The starting design is a helical minibinder of 78 residues, aimed at a DUF1858 domain-containing protein from Deferribacterales. All structures and outcomes here are computed, and none has been checked by experiment.

The target sequence, which may be one domain of the protein: MKISKDMIIVDVLRKYPKVVEVFEKFNMGCVSCLGVQNESIEKGCMMHGINPDELINELEKFINENY

The starting design: SVQGQVRMLFAIQGAAHAILERPEQSRRELRAARSRLSRVENEAKRLRKATTDEMAKEDFNLIVHIAQFLMRKVDRLQ

Co-folded model of the target and the binder:
Amino acid sequence: MKISKDMIIVDVLRKYPKVVEVFEKFNMGCVSCLGVQNESIEKGCMMHGINPDELINELEKFINENY
Amino acid sequence: SVQGQVRMLFAIQGAAHAILERPEQSRRELRAARSRLSRVENEAKRLRKATTDEMAKEDFNLIVHIAQFLMRKVDRLQ
Repeated sequence: MKISKDMIIVDVLRKYPKVVEVFEKFNMGCVSCLGVQNESIEKGCMMHGINPDELINELEKFINENY
Repeated sequence: SVQGQVRMLFAIQGAAHAILERPEQSRRELRAARSRLSRVENEAKRLRKATTDEMAKEDFNLIVHIAQFLMRKVDRLQ
């Protein structure tokens, strides 16, 4: 499964709900609470000072291991 | 509207989540957060069953999952 930085965070969560654990690990926990906002991974990472490549790698790894 | 119900439940979850991200919480705050999350879970399950909107069903399913995740976090903080 490939995750791209232009994907909308809530769309990823809808498909793979368990990844809320990954977002929490990166201190993006409130991302799940903003589920009605159409914020991309890239923008969310920018707003939180997070490297989107690091988050994407962890998301892909988690999805491969748990789905 | 069903979209308004989705947004309301997400907002209630978010308020509870913010309490859990604080450095410390009282027992009263943790009990209140858990109670709110339980009610959110139950309401999302009910609305998921009642709606014919397939996108809303996905959102209610996500709300249920997050509520369960956050209740586990509450239990770990006690």

The binder meets the target with two helices. From its first helix, Phe10 and His17 reach the target's stretch from Gly29 to Gly35. Its third helix lies along the target surface from Leu13 to Glu24, presenting Asp59, Leu62, His65, Phe69 and Lys73. Each trial mutates the working design, the best one up to that point, and is compared with it.

What does E21N do? The binder's Glu21, on the first helix, only grazes the target's Gly29 and Cys30. The mutation is predicted to make no real difference and is not kept. Asparagine brushes the target's Glu24 and Gly29, and so marginal a position probably has little to gain from losing its charge.

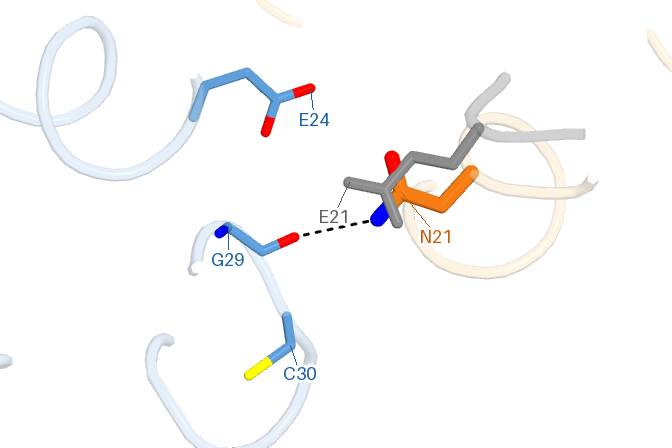
E21N near the target's Glu24, Gly29 and Cys30, with the old side chain in gray, the new one in orange and target residues in blue. Only one of the repeated predictions is pictured each time, with dashes for its possible hydrogen bonds; the discussion ignores those that don't recur across predictions.

How does F69V fare? The binder's Phe69 rests against the target's Val20, Glu21 and Glu24. Valine is predicted to impair binding, so phenylalanine stays. The variant cannot be placed reliably on the target, perhaps because a short side chain cannot cover the surface that the ring spans.

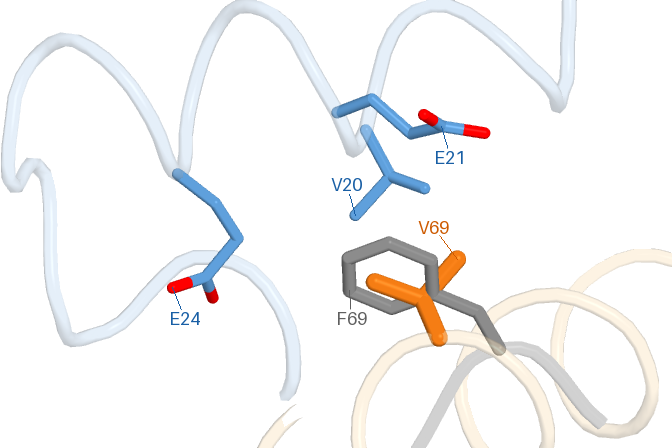
F69V with the target's Val20, Glu21 and Glu24.

What about the ring on the first helix, with F10H? The binder's Phe10 lies against the target's Gly35. This mutation is predicted to be very harmful and is dropped. No trustworthy binding position emerges. Glycine has no side chain and leaves a flat stretch of backbone exposed, which a large nonpolar ring likely covers better than polar histidine.

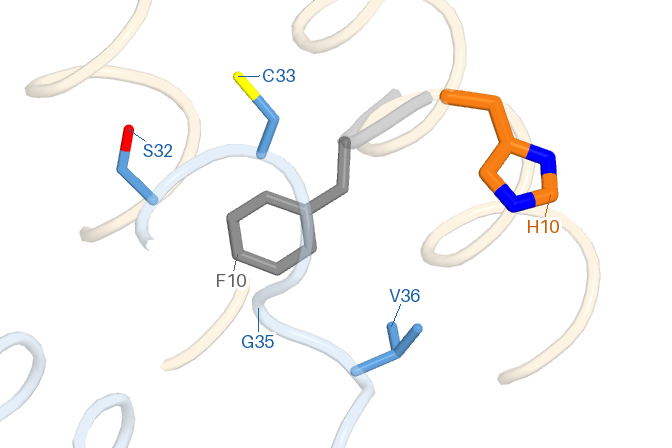
F10H, laid onto the earlier design's pose, with the target's Ser32, Cys33, Gly35 and Val36.

What happens with R7Q? The binder's Arg7, also on the first helix, has no lasting contact with the target. The swap is predicted to be harmless but no help, and the working design stands. Glutamine skims the target's Val36, while the binder's His17 gains contact with the target's Cys30 and a hydrogen bond to Ser32. These additions apparently count for little.

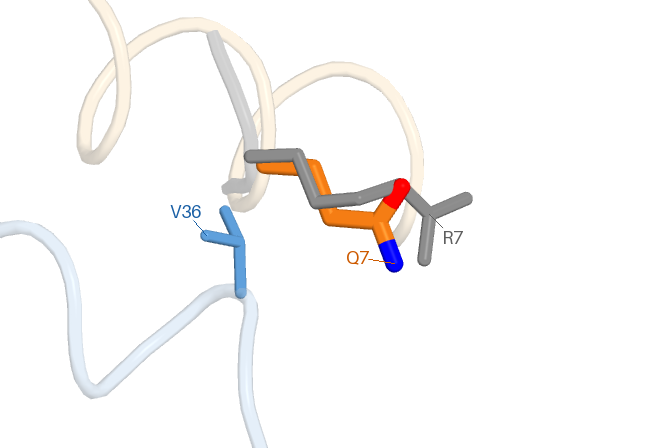
R7Q beside the target's Val36.

How does the design respond to K73A? The binder's Lys73 forms a salt bridge with the target's Glu24. Alanine is predicted to be harmful and is set aside. The complex no longer has a dependable arrangement, suggesting that the charge pair helps hold the third helix in place.

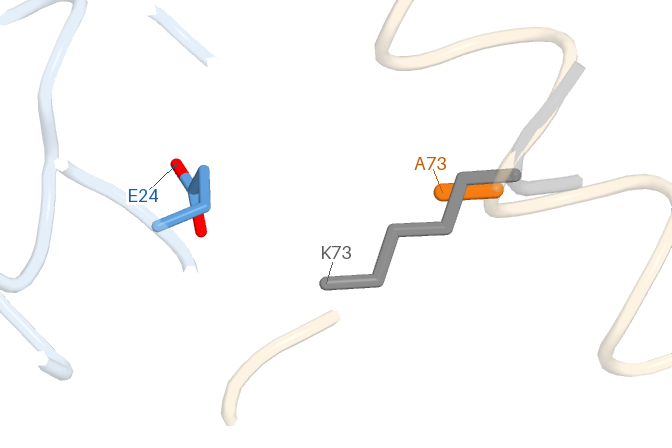
K73A with the target's Glu24.

What comes of H65V? The binder's His65 touches the target's Pro17 and Lys18 and hydrogen-bonds to the backbone of Pro17. The mutation is predicted to improve binding and enters the working design. Valine gives up the hydrogen bond but still touches both residues. The binder's Ile66 now reaches the target's Val20, and its Arg72 forms a salt bridge with the target's Glu21. A compact nonpolar side chain may suit the proline ring and let the helix settle closer.

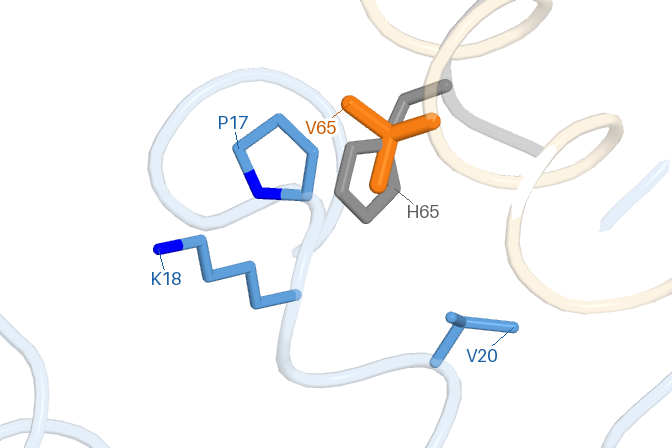
H65V with the target's Pro17, Lys18 and Val20.

And K73Q? The binder's Lys73 is still paired with the target's Glu24. Predicted binding is impaired, so lysine remains. Glutamine is fairly long and can make hydrogen bonds, yet finds no steady partner. Taken with the alanine result, this points to the positive charge as what matters.

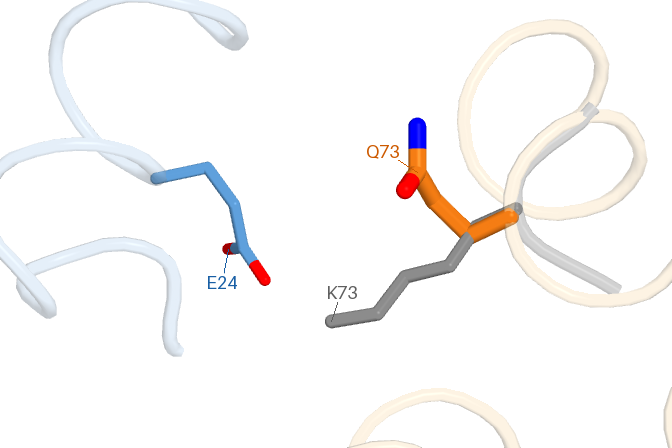
K73Q with the target's Glu24.

What do two new arginines do, in E24R+M55R? Neither the binder's Glu24, in a loop, nor its Met55, on the third helix, has a consistent target contact. The pair is predicted to be helpful, and both are carried forward. The binder's Arg24 stays clear of the target, while Arg55 lies against the target's Arg14. Arginines can stack despite their like charges, but the contacts do not clearly explain the gain, and neither mutation can take the credit alone.

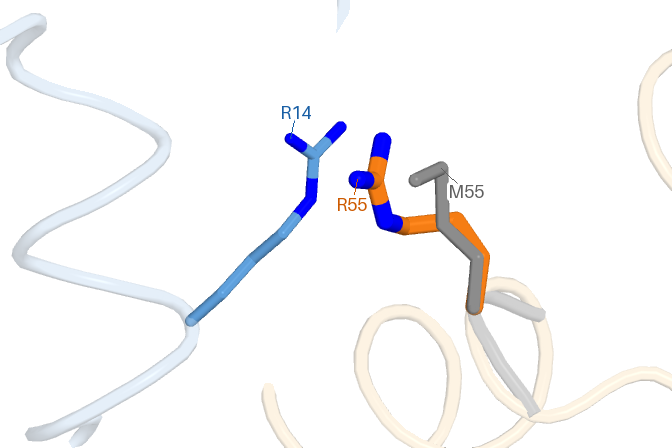
M55R beside the target's Arg14.

What is the effect of R36T? The binder's Arg36 sits on the second helix, with no regular target contact. Predicted binding is about the same, and the mutation is not adopted. Threonine makes no contact either, as might be expected away from the interface.

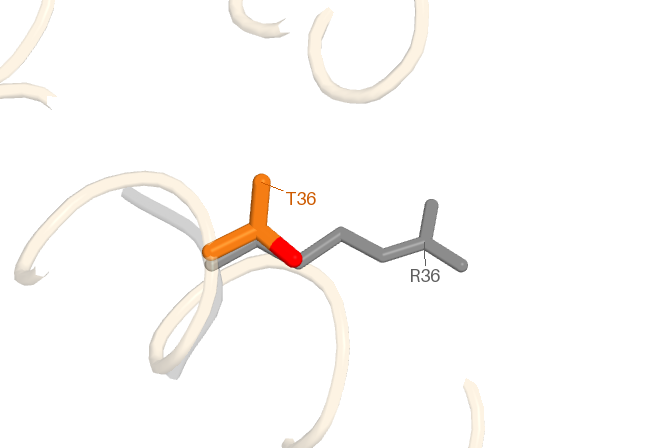
R36T, with no target residue close enough to be drawn.

Where does H17E lead? In the working design, the binder's His17 touches the target's Gly29 and Val31, and hydrogen-bonds to Glu24 and the backbone of Gly29. The mutation is predicted to improve binding greatly and joins the working design. Glutamate lies against the target's Cys30 and Val31, hydrogen-bonding to the backbone of Val31 and Ser32 and to the Ser32 side chain. Backbone NH groups and a serine hydroxyl are natural partners for a carboxylate, which likely explains the gain. The binder's Phe69 also picks up the target's Val31, and its Glu21 no longer sits near the like-charged target Glu24, although Val65 loses contact with the target's Lys18.

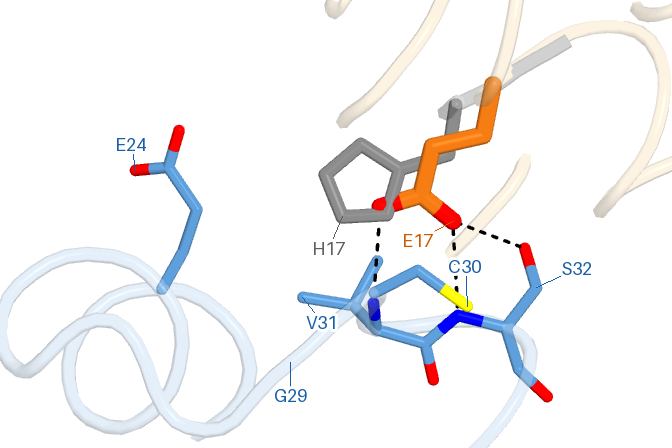
H17E with the target's Glu24, Gly29, Cys30, Val31 and Ser32.

What follows from Q13Y, one helical turn away? The binder's Gln13 makes only glancing contact with the target's Ser32. Tyrosine is predicted to be very harmful and is discarded. It presses against Ser32, but the binder's Phe10 loses the target's Val36 and its Phe69 loses Val31. The bulky ring may act as a wedge, making one contact at the expense of others.

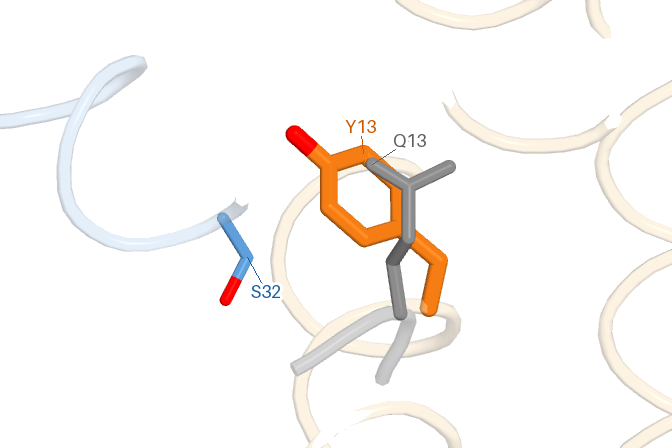
Q13Y beside the target's Ser32.

How does E17Q compare? The binder's Glu17 touches the target's Cys30 and Val31 and hydrogen-bonds to Val31 and Ser32. Glutamine is predicted to impair binding, so glutamate is retained. The hydrogen bonds survive, though the snug fit against Val31 does not. Since the two side chains are nearly the same shape, the likely difference is that a charged acceptor makes stronger bonds here than a neutral amide.

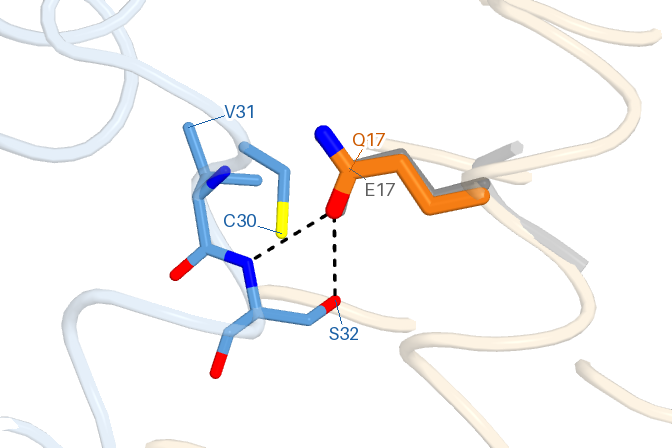
E17Q with the target's Cys30, Val31 and Ser32.

What does F69E bring? The binder's Phe69 now spans the target's Val20, Glu21, Glu24 and Val31. The prediction is that it badly impairs binding, and it goes no further. The variant has no reliable placement. It would put a negative charge beside two target glutamates and strip the nonpolar cover from two valines, both plausible costs.

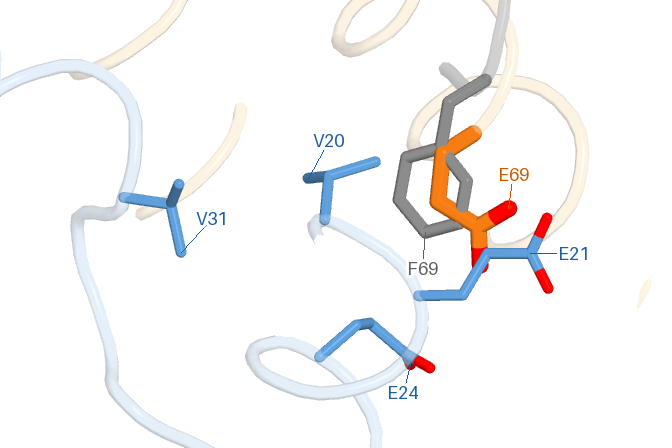
F69E with the target's Val20, Glu21, Glu24 and Val31.

What if an arginine moves along the helix, as in R55Q+D59R? The binder's Arg55 lies against the target's Arg14, and its Asp59 forms a salt bridge with that same residue. Together the mutations are predicted to be very harmful, and neither is kept. Gln55 only brushes Arg14, while Arg59 meets the target's Val10 and Arg14. The binder's Phe10 gains the target's Ser32, but Ile66 and Phe69 lose the target's Val20 and Val31, respectively. Turning a salt bridge into a like-charge pair is a likely cause, though the two mutations are not tested apart.

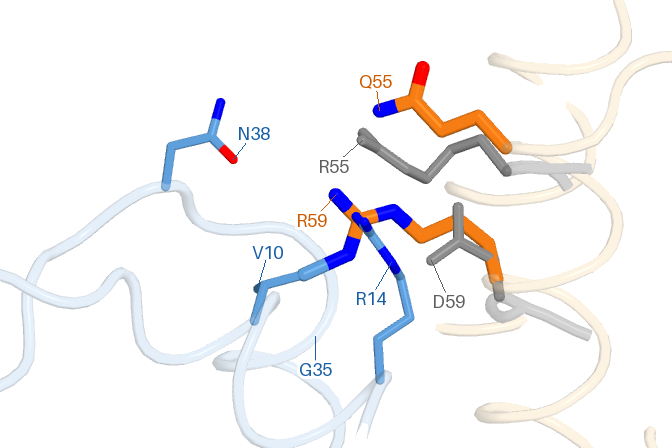
R55Q+D59R with the target's Val10, Arg14, Gly35 and Asn38.

How do two branched side chains fare, in F69I+L70V? The binder's Phe69 covers the target's Val20, Glu21, Glu24 and Val31, and its Leu70 skims Val31 and Ser32. Predicted binding is severely impaired, so both are dropped. Ile69 reaches only Val20 and Glu21, and Val70 just grazes Val31. The binder's Ile66 gains the target's Ser32 and its Arg76 pairs with the target's Glu24, evidently without making up the loss. Losing the ring probably contributes, but Val70 may share the blame.

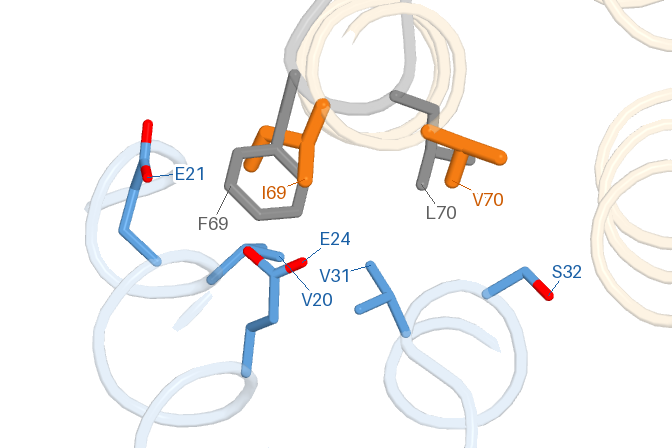
F69I+L70V with the target's Val20, Glu21, Glu24, Val31 and Ser32.

What does F10M change? The binder's Phe10 rests on the target's Gly35 and Val36. Methionine is predicted to be highly harmful, and phenylalanine stays. The new side chain touches the same two residues, while the binder's Ile66 loses the target's Val20. That hardly explains so large a drop. Given the histidine result, the site may need a side chain that is both flat and nonpolar.

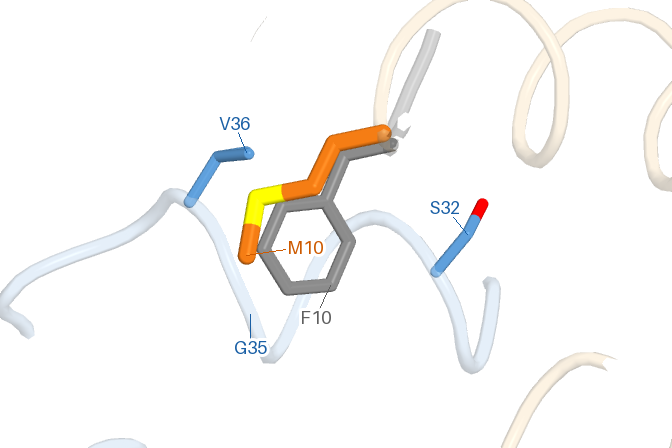
F10M with the target's Ser32, Gly35 and Val36.

What about Q13S+F69V? The binder's Gln13 lightly touches the target's Ser32, and its Phe69 covers the target's Val20, Glu21, Glu24 and Val31. The combination is predicted to be harmful and is not taken up. Ser13 grazes Val31, and Val69 keeps only Val20 and Glu21. The first helix seems to shift: Arg7 meets the target's Gly35, Phe10 trades the target's Val36 for Leu34, and Glu17 nears the target's like-charged Glu24 while losing Cys30 and its bond to the Ser32 backbone. F69V was unfavorable alone in an earlier design, so it probably contributes, while the part played by serine is unclear.

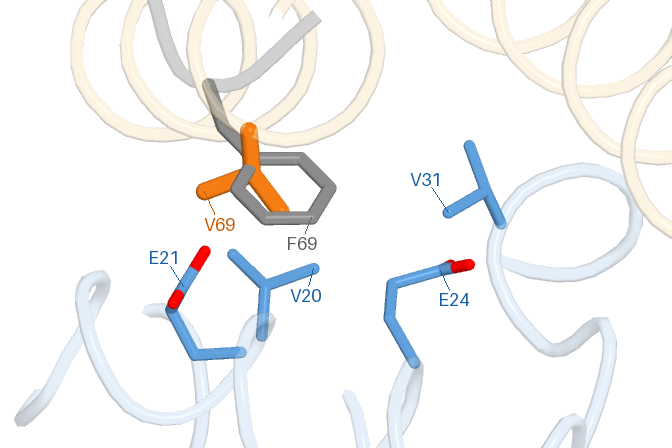
F69V with the target's Val20, Glu21, Glu24 and Val31.

What does T52S do? The binder's Thr52 lies in a loop and has no persistent target contact. The mutation is predicted to be harmless, with no gain, so the working design is unchanged. Serine also stays off the target, and the missing methyl group seems to matter little.

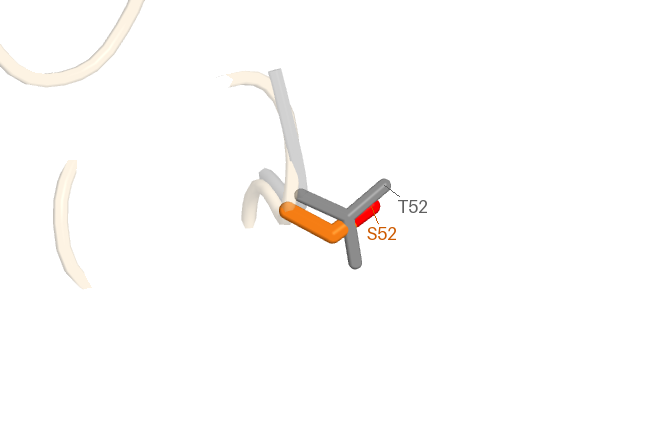
T52S, with no target residue near enough to be drawn.

The best design overall carries H17E+E24R+M55R+H65V. Its modelled interface is confident, and it is predicted to bind far better than the starting design.

Its sequence: SVQGQVRMLFAIQGAAEAILERPRQSRRELRAARSRLSRVENEAKRLRKATTDERAKEDFNLIVVIAQFLMRKVDRLQ

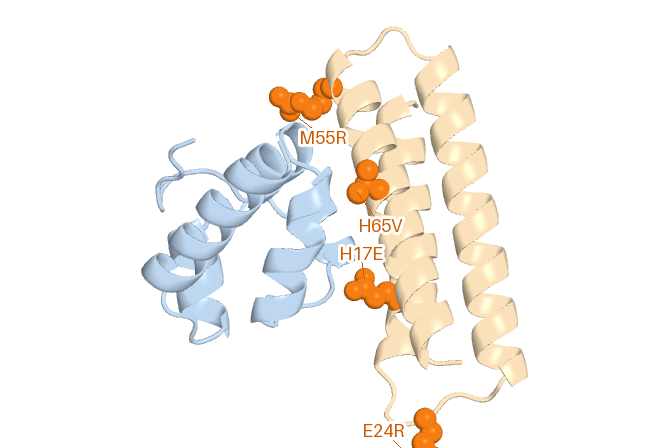
The whole final complex, with the target in pale blue, the binder in pale orange and the side chains that differ from the start as orange spheres.

For this target, the predictions favor a binder with two phenylalanines: Phe10 over the target's Gly35 and Val36, and Phe69 across its Val20, Glu21, Glu24 and Val31. Every variant that replaces either ring fares worse. At binder position 17 they favor glutamate over histidine or glutamine, hydrogen-bonded to the target's Val31 and Ser32. At position 65 they prefer compact valine to histidine against the target's Pro17, with the binder's Leu62 and Ile66 completing the nonpolar face.

Around that face, the favored design pairs opposite charges: the binder's Lys73 with the target's Glu24, Arg72 with the target's Glu21, and Asp59 with the target's Arg14. Only Lys73 is tested on its own, and the binder's Arg24 and Arg55 are supported only as a pair. The predictions argue against a bulky ring at binder position 13, a neutral residue at 73, a smaller or acidic one at 69 and, less certainly, a positive charge at 59.